A tryptophan sits in a loop of our target, offering a binder its broad aromatic ring. The target is a DUF4402 domain-containing protein from unclassified Gemmatimonadota, and what we have may be just one domain of it.

Here is the target sequence: MATVGRKISGGSTSAALLLAMALFTHPLSAQKSSLAVTGGTITFPAPTAADYIAGFVNSTTGVTFTIDAQTGSSRTTTVSIRSTSASLGGTKVIGDLQWRRSDLATWNSITLTDAQIEQRIVVRNASNDPWSNTIFFRMILNWTTDAPGTYSASYQITLAQTVP

And here is our starting design, an 84-residue minibinder: MEITINLPSMSDEDDGYFEFLKLAAKLYLIKELDAEIEDIKKINEYTEEELKELLEKAKDEIKEYFDDPEEALKMFEAVEKLTS

A model of the two together, with the target as the first chain:
Amino acid sequence: MATVGRKISGGSTSAALLLAMALFTHPLSAQKSSLAVTGGTITFPAPTAADYIAGFVNSTTGVTFTIDAQTGSSRTTTVSIRSTSASLGGTKVIGDLQWRRSDLATWNSITLTDAQIEQRIVVRNASNDPWSNTIFFRMILNWTTDAPGTYSASYQITLAQTVP
Amino acid sequence: MEITINLPSMSDEDDGYFEFLKLAAKLYLIKELDAEIEDIKKINEYTEEELKELLEKAKDEIKEYFDDPEEALKMFEAVEKLTS
Repeated sequence: MATVGRKISGGSTSAALLLAMALFTHPLSAQKSSLAVTGGTITFPAPTAADYIAGFVNSTTGVTFTIDAQTGSSRTTTVSIRSTSASLGGTKVIGDLQWRRSDLATWNSITLTDAQIEQRIVVRNASNDPWSNTIFFRMILNWTTDAPGTYSASYQITLAQTVP
Repeated sequence: MEITINLPSMSDEDDGYFEFLKLAAKLYLIKELDAEIEDIKKINEYTEEELKELLEKAKDEIKEYFDDPEEALKMFEAVEKLTS
């Protein structure tokens, strides 16, 4: 023992957690327009009997987008919405989630492909810059098929621009 | 971004769905079976499973009650008042 022995050293340093979080700073000024979204997390209230009679429950809050143009050149600017979830879960299809512009009466079922919310021509510092609108949601209730449980979906709002 | 709804069980503190089912069953008894008030009030004592069984058999008739949501709400309110 005193002449020959191996020693097993325990412990390893987690120095590999020194991340390359020397982060890539991307100059924001290279963007043509910015999109900001507030209120994007929506939790529906528990449905009442009146909601089941009506066949839907409304969200209590909406989601607001704001577009801030970054160039003096005109851009055709489209704001779109889509689900990134194929269903709400269980038997609820994604189309049970509906959206409406705050300034329009029409409800639209959300889909997996982009649906235009609104389109404008924007120019930095024009009277319509920045541009803002709000989307409200409702959930269709299917009293015969909806089981108890939590139903959820992810969605996104996107900005697309083209030269007019 | 995320959107969530929780549809709670009737056996818990939330009674919206259970209340709806009772009202729908009462309307069915009135409109389709011409039931007497004493029989309609018995719905108040039904279990969730008894209600679901009844309403599953009656769902085609009941769906027509919602063709006019404003009138449906008035009928549901009247039934609730008379039978609670």

The structures and binding effects we discuss are all predictions, with nothing measured at the bench.

That tryptophan is W143. Together with target residues Y52 and I53, it forms a patch that the binder covers with side chains from its helices. The binder's opening strand, meanwhile, runs between two stretches of the target, making backbone hydrogen bonds to I42 and F44 on one side and to the segment from G149 to Y155 on the other. All mutations are in the binder, and each variant is built on and compared with the current lead, initially the starting design.

## Variant 1: L7V+F20W

We begin with L7V+F20W, and the modelled interface deteriorates. At the end of the binder's strand, valine trades leucine's contact with target D146 for P148. In the first helix, tryptophan keeps target A49, Y52 and W143 but lets go of I53. The larger ring may fit less well, though we cannot separate the two mutations here.

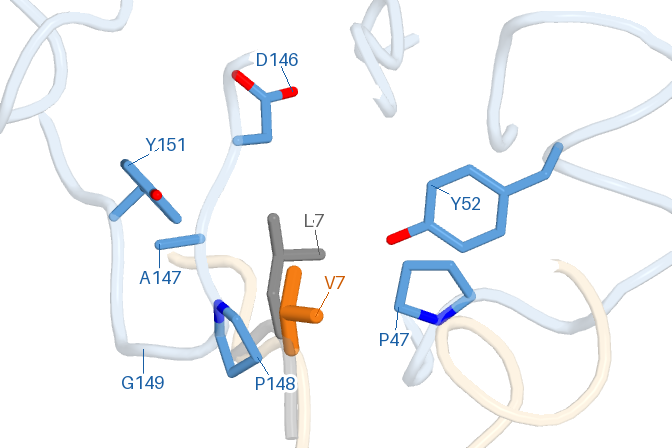
L7V near target P47, P148 and Y151, with the old side chain gray, the new one orange and target residues blue. Here and below, any dashes link polar atoms that lie close in one sampled model; the description keeps to bonds found in a majority of the models.

## Variant 2: I5V+A72I

I5V+A72I underperforms in silico. Shortening binder strand residue 5 keeps target F44 and M139, adds P47 and gives up side-chain contact with Y151. In the fourth helix, isoleucine only grazes target I53, as alanine did. Valine may leave its hydrophobic space underfilled, while the added bulk at 72 finds little to do.

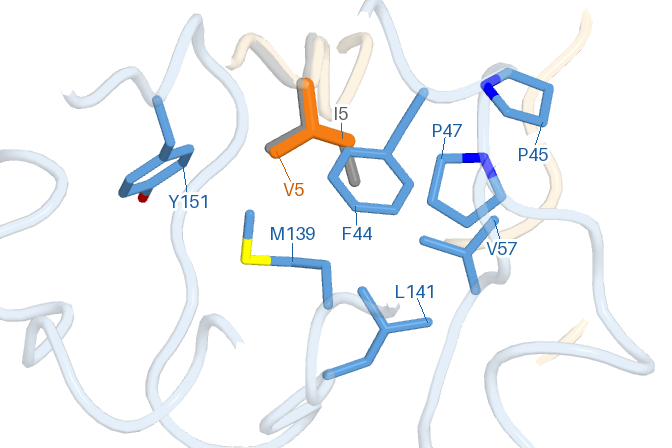
I5V among target F44, P47, M139 and Y151.

## Variant 3: T4L+F66R

The pair T4L+F66R is computed to be unfavorable. Leucine preserves the strand's backbone bonds to target I42 and F44 and also reaches T150. In the third helix, phenylalanine rested against target I53, whereas arginine merely brushes it and its neighbors. A charged group is plausibly a poor substitute on this nonpolar patch.

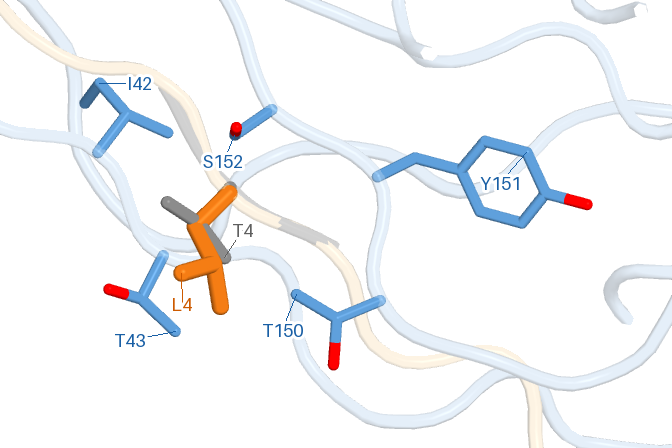
T4L beside target I42, T43 and T150.

## Variant 4: L7I

With L7I alone, the modelled interface improves. Isoleucine retains target P47, Y151 and the backbone bond to G149, and exchanges D146 for P148. Binder P8 and Y17 gain contacts with target A46 and P148, respectively, although binder L21 leaves W143.

Branching close to the backbone suits a strand, which may explain the gain. Valine shares that branching and made the same contacts, so the first variant may have suffered from F20W or from valine's smaller size. We carry L7I forward in the current lead.

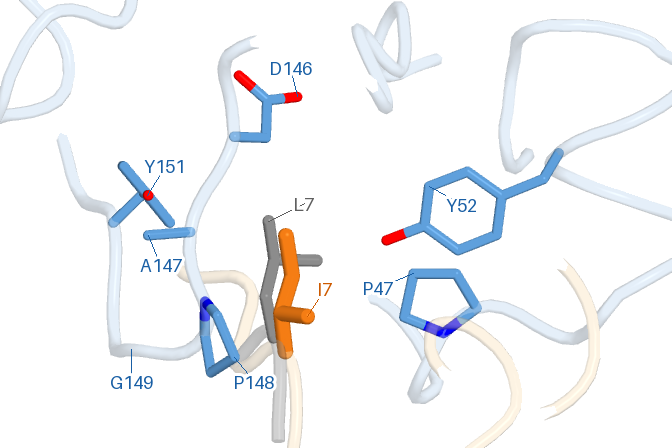
L7I near target P47, D146, P148 and Y151.

## Variant 5: E2I+I5Y

E2I+I5Y is predicted to be harmful. Near the start of the strand, replacing glutamate removes the hydrogen bond and packing with target S154. Tyrosine at 5 keeps isoleucine's partners and extends to target K92 and L141. Touching more need not mean fitting better: the ring may crowd the space, or the lost polar contact may be the cost.

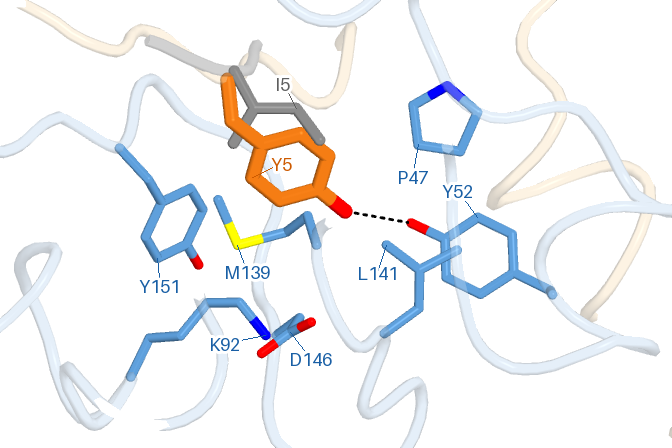
I5Y among target P47, K92, M139, L141 and Y151.

## Variant 6: E2Y+G16A

E2Y+G16A underperforms badly in silico. Binder E2 had engaged target S154, and G16, in the loop before the first helix, lay lightly against target P47 through A49 and Y52. The variant cannot be placed on the target with confidence, so we have no new contacts to interpret. Glycine may allow a bend that alanine resists, but that is conjecture.

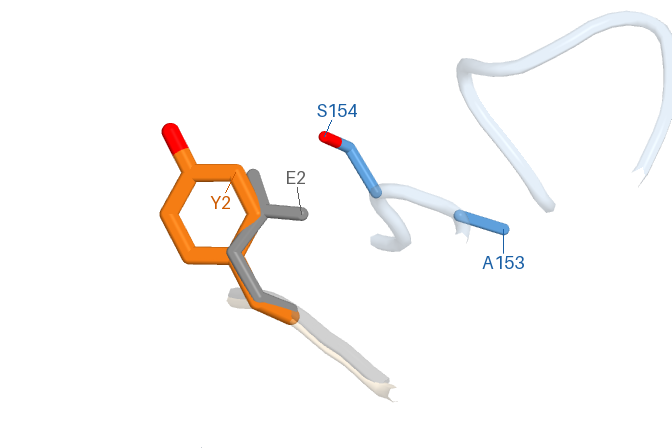
E2Y beside target A153 and S154.

## Variant 7: F66D

Under F66D, the modelled interface deteriorates sharply. Phenylalanine's packing against target I53 disappears, and aspartate finds no stable partner. Binder L21 and L55 pick up W143 without making good the loss. This single mutation suggests, in line with the arginine variant, that position 66 needs a hydrophobic side chain.

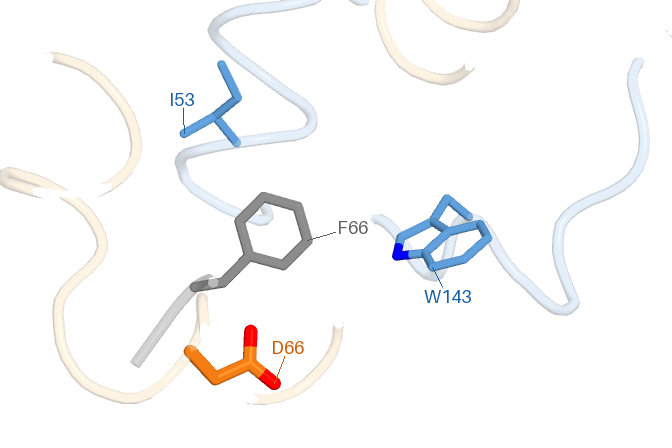
F66D near target I53 and W143.

## Variant 8: F18L+F20Y

F18L+F20Y, both in the first helix, is computed to be strongly unfavorable. Leucine loses the contact that F18 makes with target P148. Tyrosine keeps all of F20's partners, while binder I62 gives up W143 and L21 and L55 gain it. Losing an aromatic face against proline could hurt, as could placing a hydroxyl in a nonpolar patch.

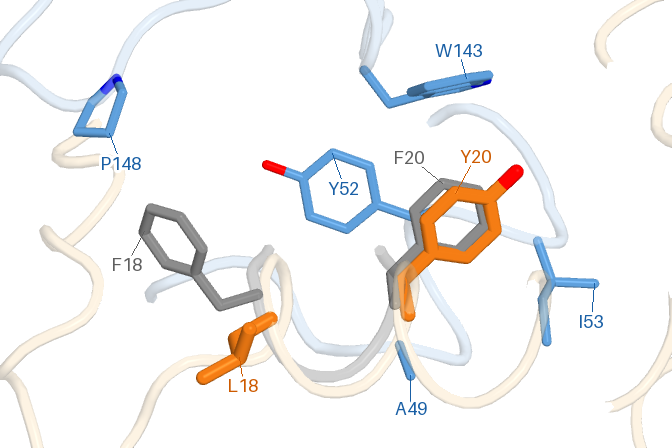
F20Y and F18L with target A49, Y52, I53, W143 and P148.

## Variant 9: E2K+F18V

For E2K+F18V, the prediction is substantial harm. Lysine maintains the backbone bond to target I42 but loses glutamate's interactions with S154, and valine has no lasting contact where F18 met target P148. Both losses echo earlier variants, but since neither position is changed alone, their shares remain unknown.

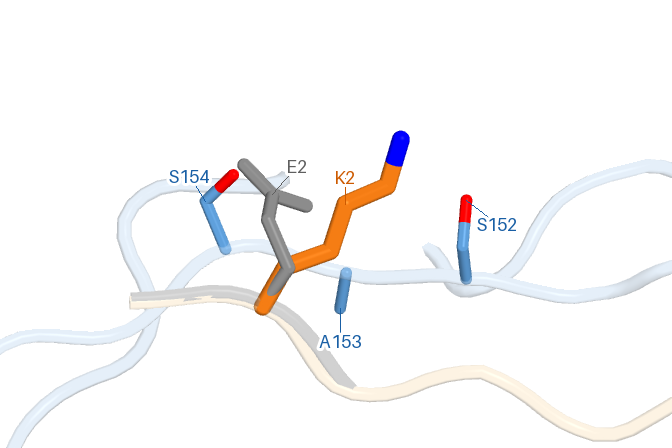
E2K beside target S152, A153 and S154.

## Variant 10: N6L

The single mutation N6L underperforms in silico. Asparagine in the binder's strand hydrogen-bonds to target T150, while leucine can only lean on G149. That small nonpolar contact apparently does not repay the lost bond.

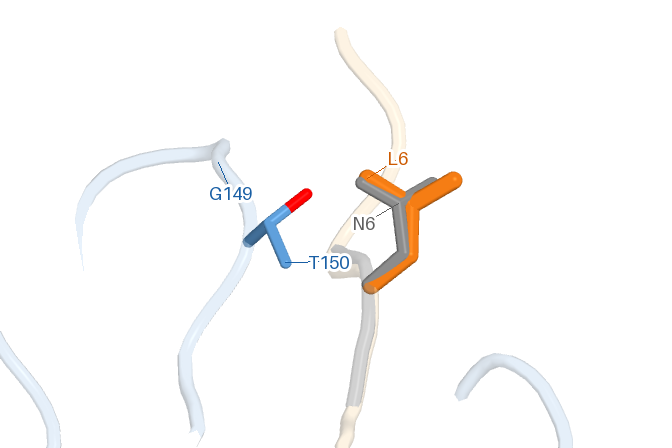
N6L next to target G149 and T150.

## Variant 11: I3V+I5L

I3V+I5L is computed to be favorable. Valine at 3 stays against target I42, L97, F137 and Y155, trading F44 for A153. Leucine at 5 keeps target F44, P47 and M139 but no longer packs against Y151. Both retain their backbone bonds, though binder E2 stops packing against target S154.

The contacts alone do not explain the gain; perhaps these two neighbors on one face of the strand fit more comfortably together. Both join the current lead.

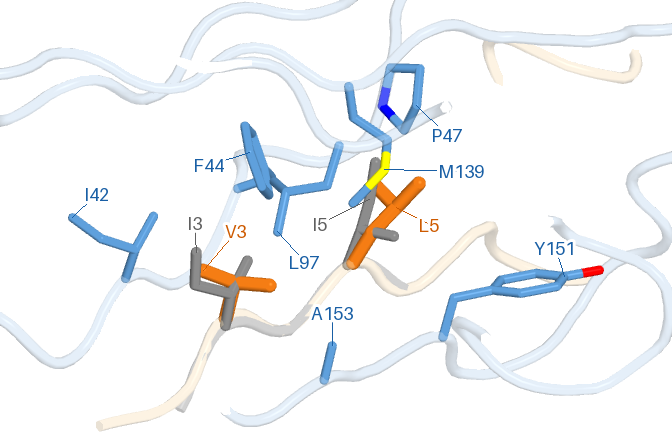
I3V and I5L among target I42, F44, P47, L97, M139, Y151 and A153.

## Variant 12: N6Y+F66L

N6Y+F66L outperforms the current lead in silico. Tyrosine gives up the hydrogen bond to target T150 and lies against G149. Leucine at 66 holds target I53 and also reaches W143, and binder V3 shifts from target F137 to F44.

Leucine at 6 made the same trade and lost ground, so either a flat ring suits glycine better or the new W143 contact outweighs a cost at 6. We keep both mutations without crediting either alone.

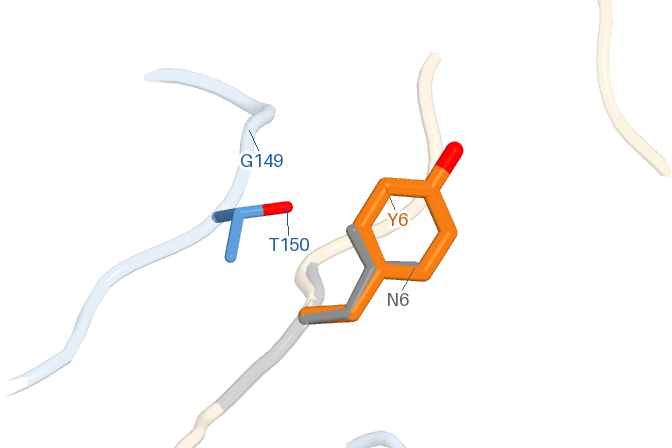
N6Y next to target G149 and T150.

## Variant 13: M1G+E48M

The modelled interface deteriorates markedly with M1G+E48M. Methionine at the strand's tip nestled among target V37, G40, Y155, Q156 and I157; glycine keeps only the backbone bond to Y155. Binder residue 48, in the third helix, has no persistent target contact in either form. The vacated hydrophobic space is the likelier cause, though an effect on the binder's fold is possible.

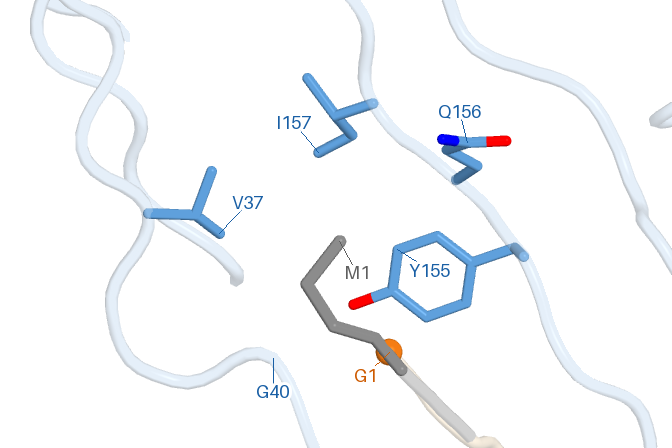
M1G among target V37, G40, Y155, Q156 and I157.

## Variant 14: V3F+Y17D

V3F+Y17D is predicted to be very harmful. Phenylalanine keeps valine's partners and adds target F137. Aspartate in the first helix retains only target Y52, losing tyrosine's packing with W143 and P148 and its hydrogen bond to the W143 backbone. That loss looks costly, but crowding at position 3 may contribute too.

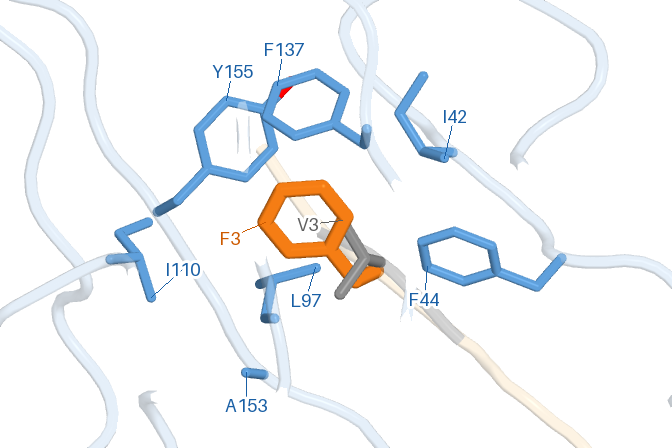
V3F among target I42, F44, L97, F137 and Y155.

## Variant 15: P69I

P69I is predicted to be harmless, with no clear benefit. In the fourth helix, proline only skims target I53 and A54. Isoleucine settles against A54, and binder L73 gains target A50. These contacts at the rim seem to matter little, and the current lead keeps its proline.

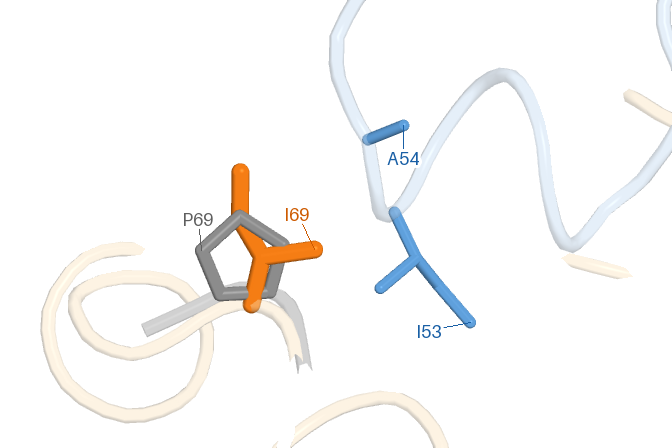
P69I near target I53 and A54.

## Variant 16: A72F+F76Q

A72F+F76Q is computed to be unfavorable. The pair in effect moves an aromatic ring one turn along the fourth helix: F72 now presses on target I53, while Q76 hardly reaches it. Other contacts rearrange, with binder F18 and E19 losing target P148 and A49, respectively. The new ring apparently cannot stand in for the old one.

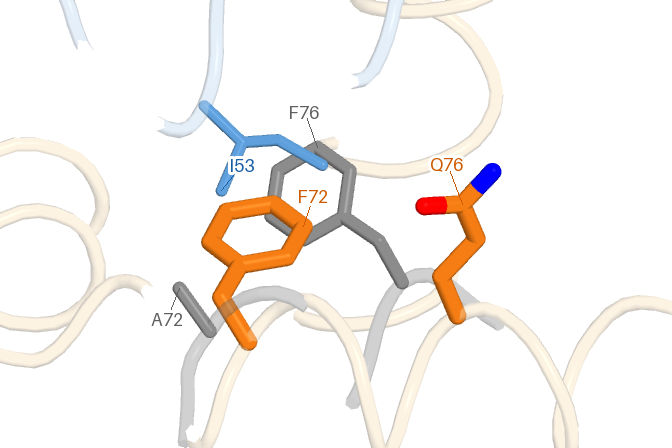
F76Q and A72F around target I53.

## Variant 17: M1A+G16L

M1A+G16L underperforms by a wide margin in silico. Alanine keeps target G40 and Y155 but cannot reach V37, Q156 or I157. Leucine in the binder's loop makes firmer contact with target P47 and T48 than glycine did, while binder E19 loses target A49. An underfilled space at position 1 and a strained loop are both plausible, and each fits the earlier variant at that position.

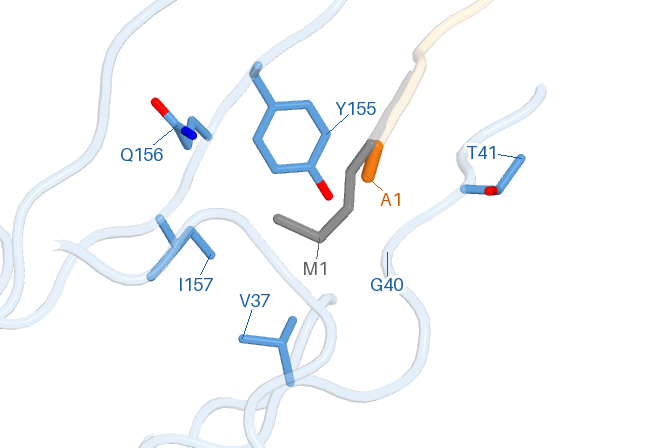
M1A among target V37, G40, Y155, Q156 and I157.

## Variant 18: L5Q+A72G

With L5Q+A72G, the modelled interface deteriorates. Glutamine keeps leucine's partners and even adds a hydrogen bond to the backbone of target P45. Glycine, like alanine, only grazes target I53, and binder L66 loses W143. Burying an amide may cost more than its bond returns, and glycine may loosen the fourth helix.

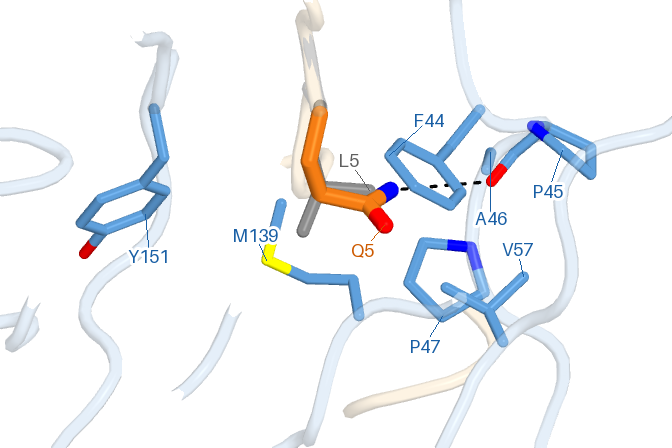
L5Q among target F44, P45, P47 and M139.

## What the target asks of a binder

Our best design is variant 12, which carries I3V+I5L+N6Y+L7I+F66L. It far outperforms the starting design in silico, and its interface is predicted with confidence.

Here is its sequence: MEVTLYIPSMSDEDDGYFEFLKLAAKLYLIKELDAEIEDIKKINEYTEEELKELLEKAKDEIKEYLDDPEEALKMFEAVEKLTS

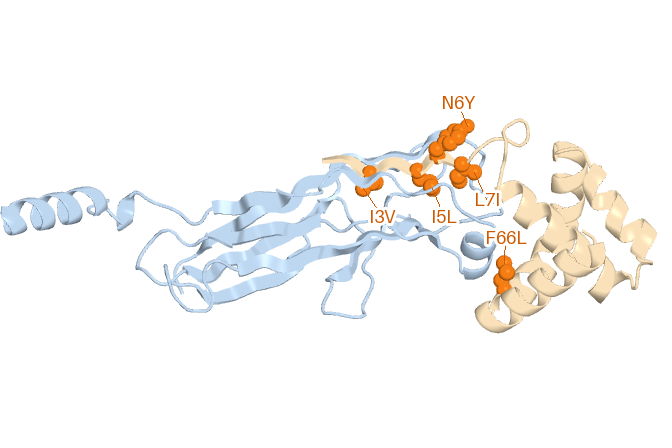
The final complex, with the target pale blue, the binder pale orange and side chains that differ from the start as orange spheres.

The predictions favor a binder strand that keeps its backbone bonds to both neighboring stretches of the target and points well-fitted hydrophobic side chains into it. That means a long methionine at 1, reaching target V37 and I157, and aliphatic residues at 3, 5 and 7, with valine, leucine and isoleucine the best combination tried. Glutamate at 2 fares better than the variants replacing it, and tyrosine at 6 is supported only in company with L66.

Around target W143, Y52, I53 and P148, the predictions favor aromatic rings at binder positions 17, 18, 20 and 76, a hydrophobic residue such as leucine at 66, and glycine in the loop at 16. Most of these preferences come from paired mutations, so they are tentative.

The changes to avoid, by these predictions, are a charge at 66 or 17, a short side chain at 1 or 18, a large ring at 3 or 5, and a polar amide at 5. Throughout, the fit and chemistry of a side chain appear to matter more than how much of the target it touches.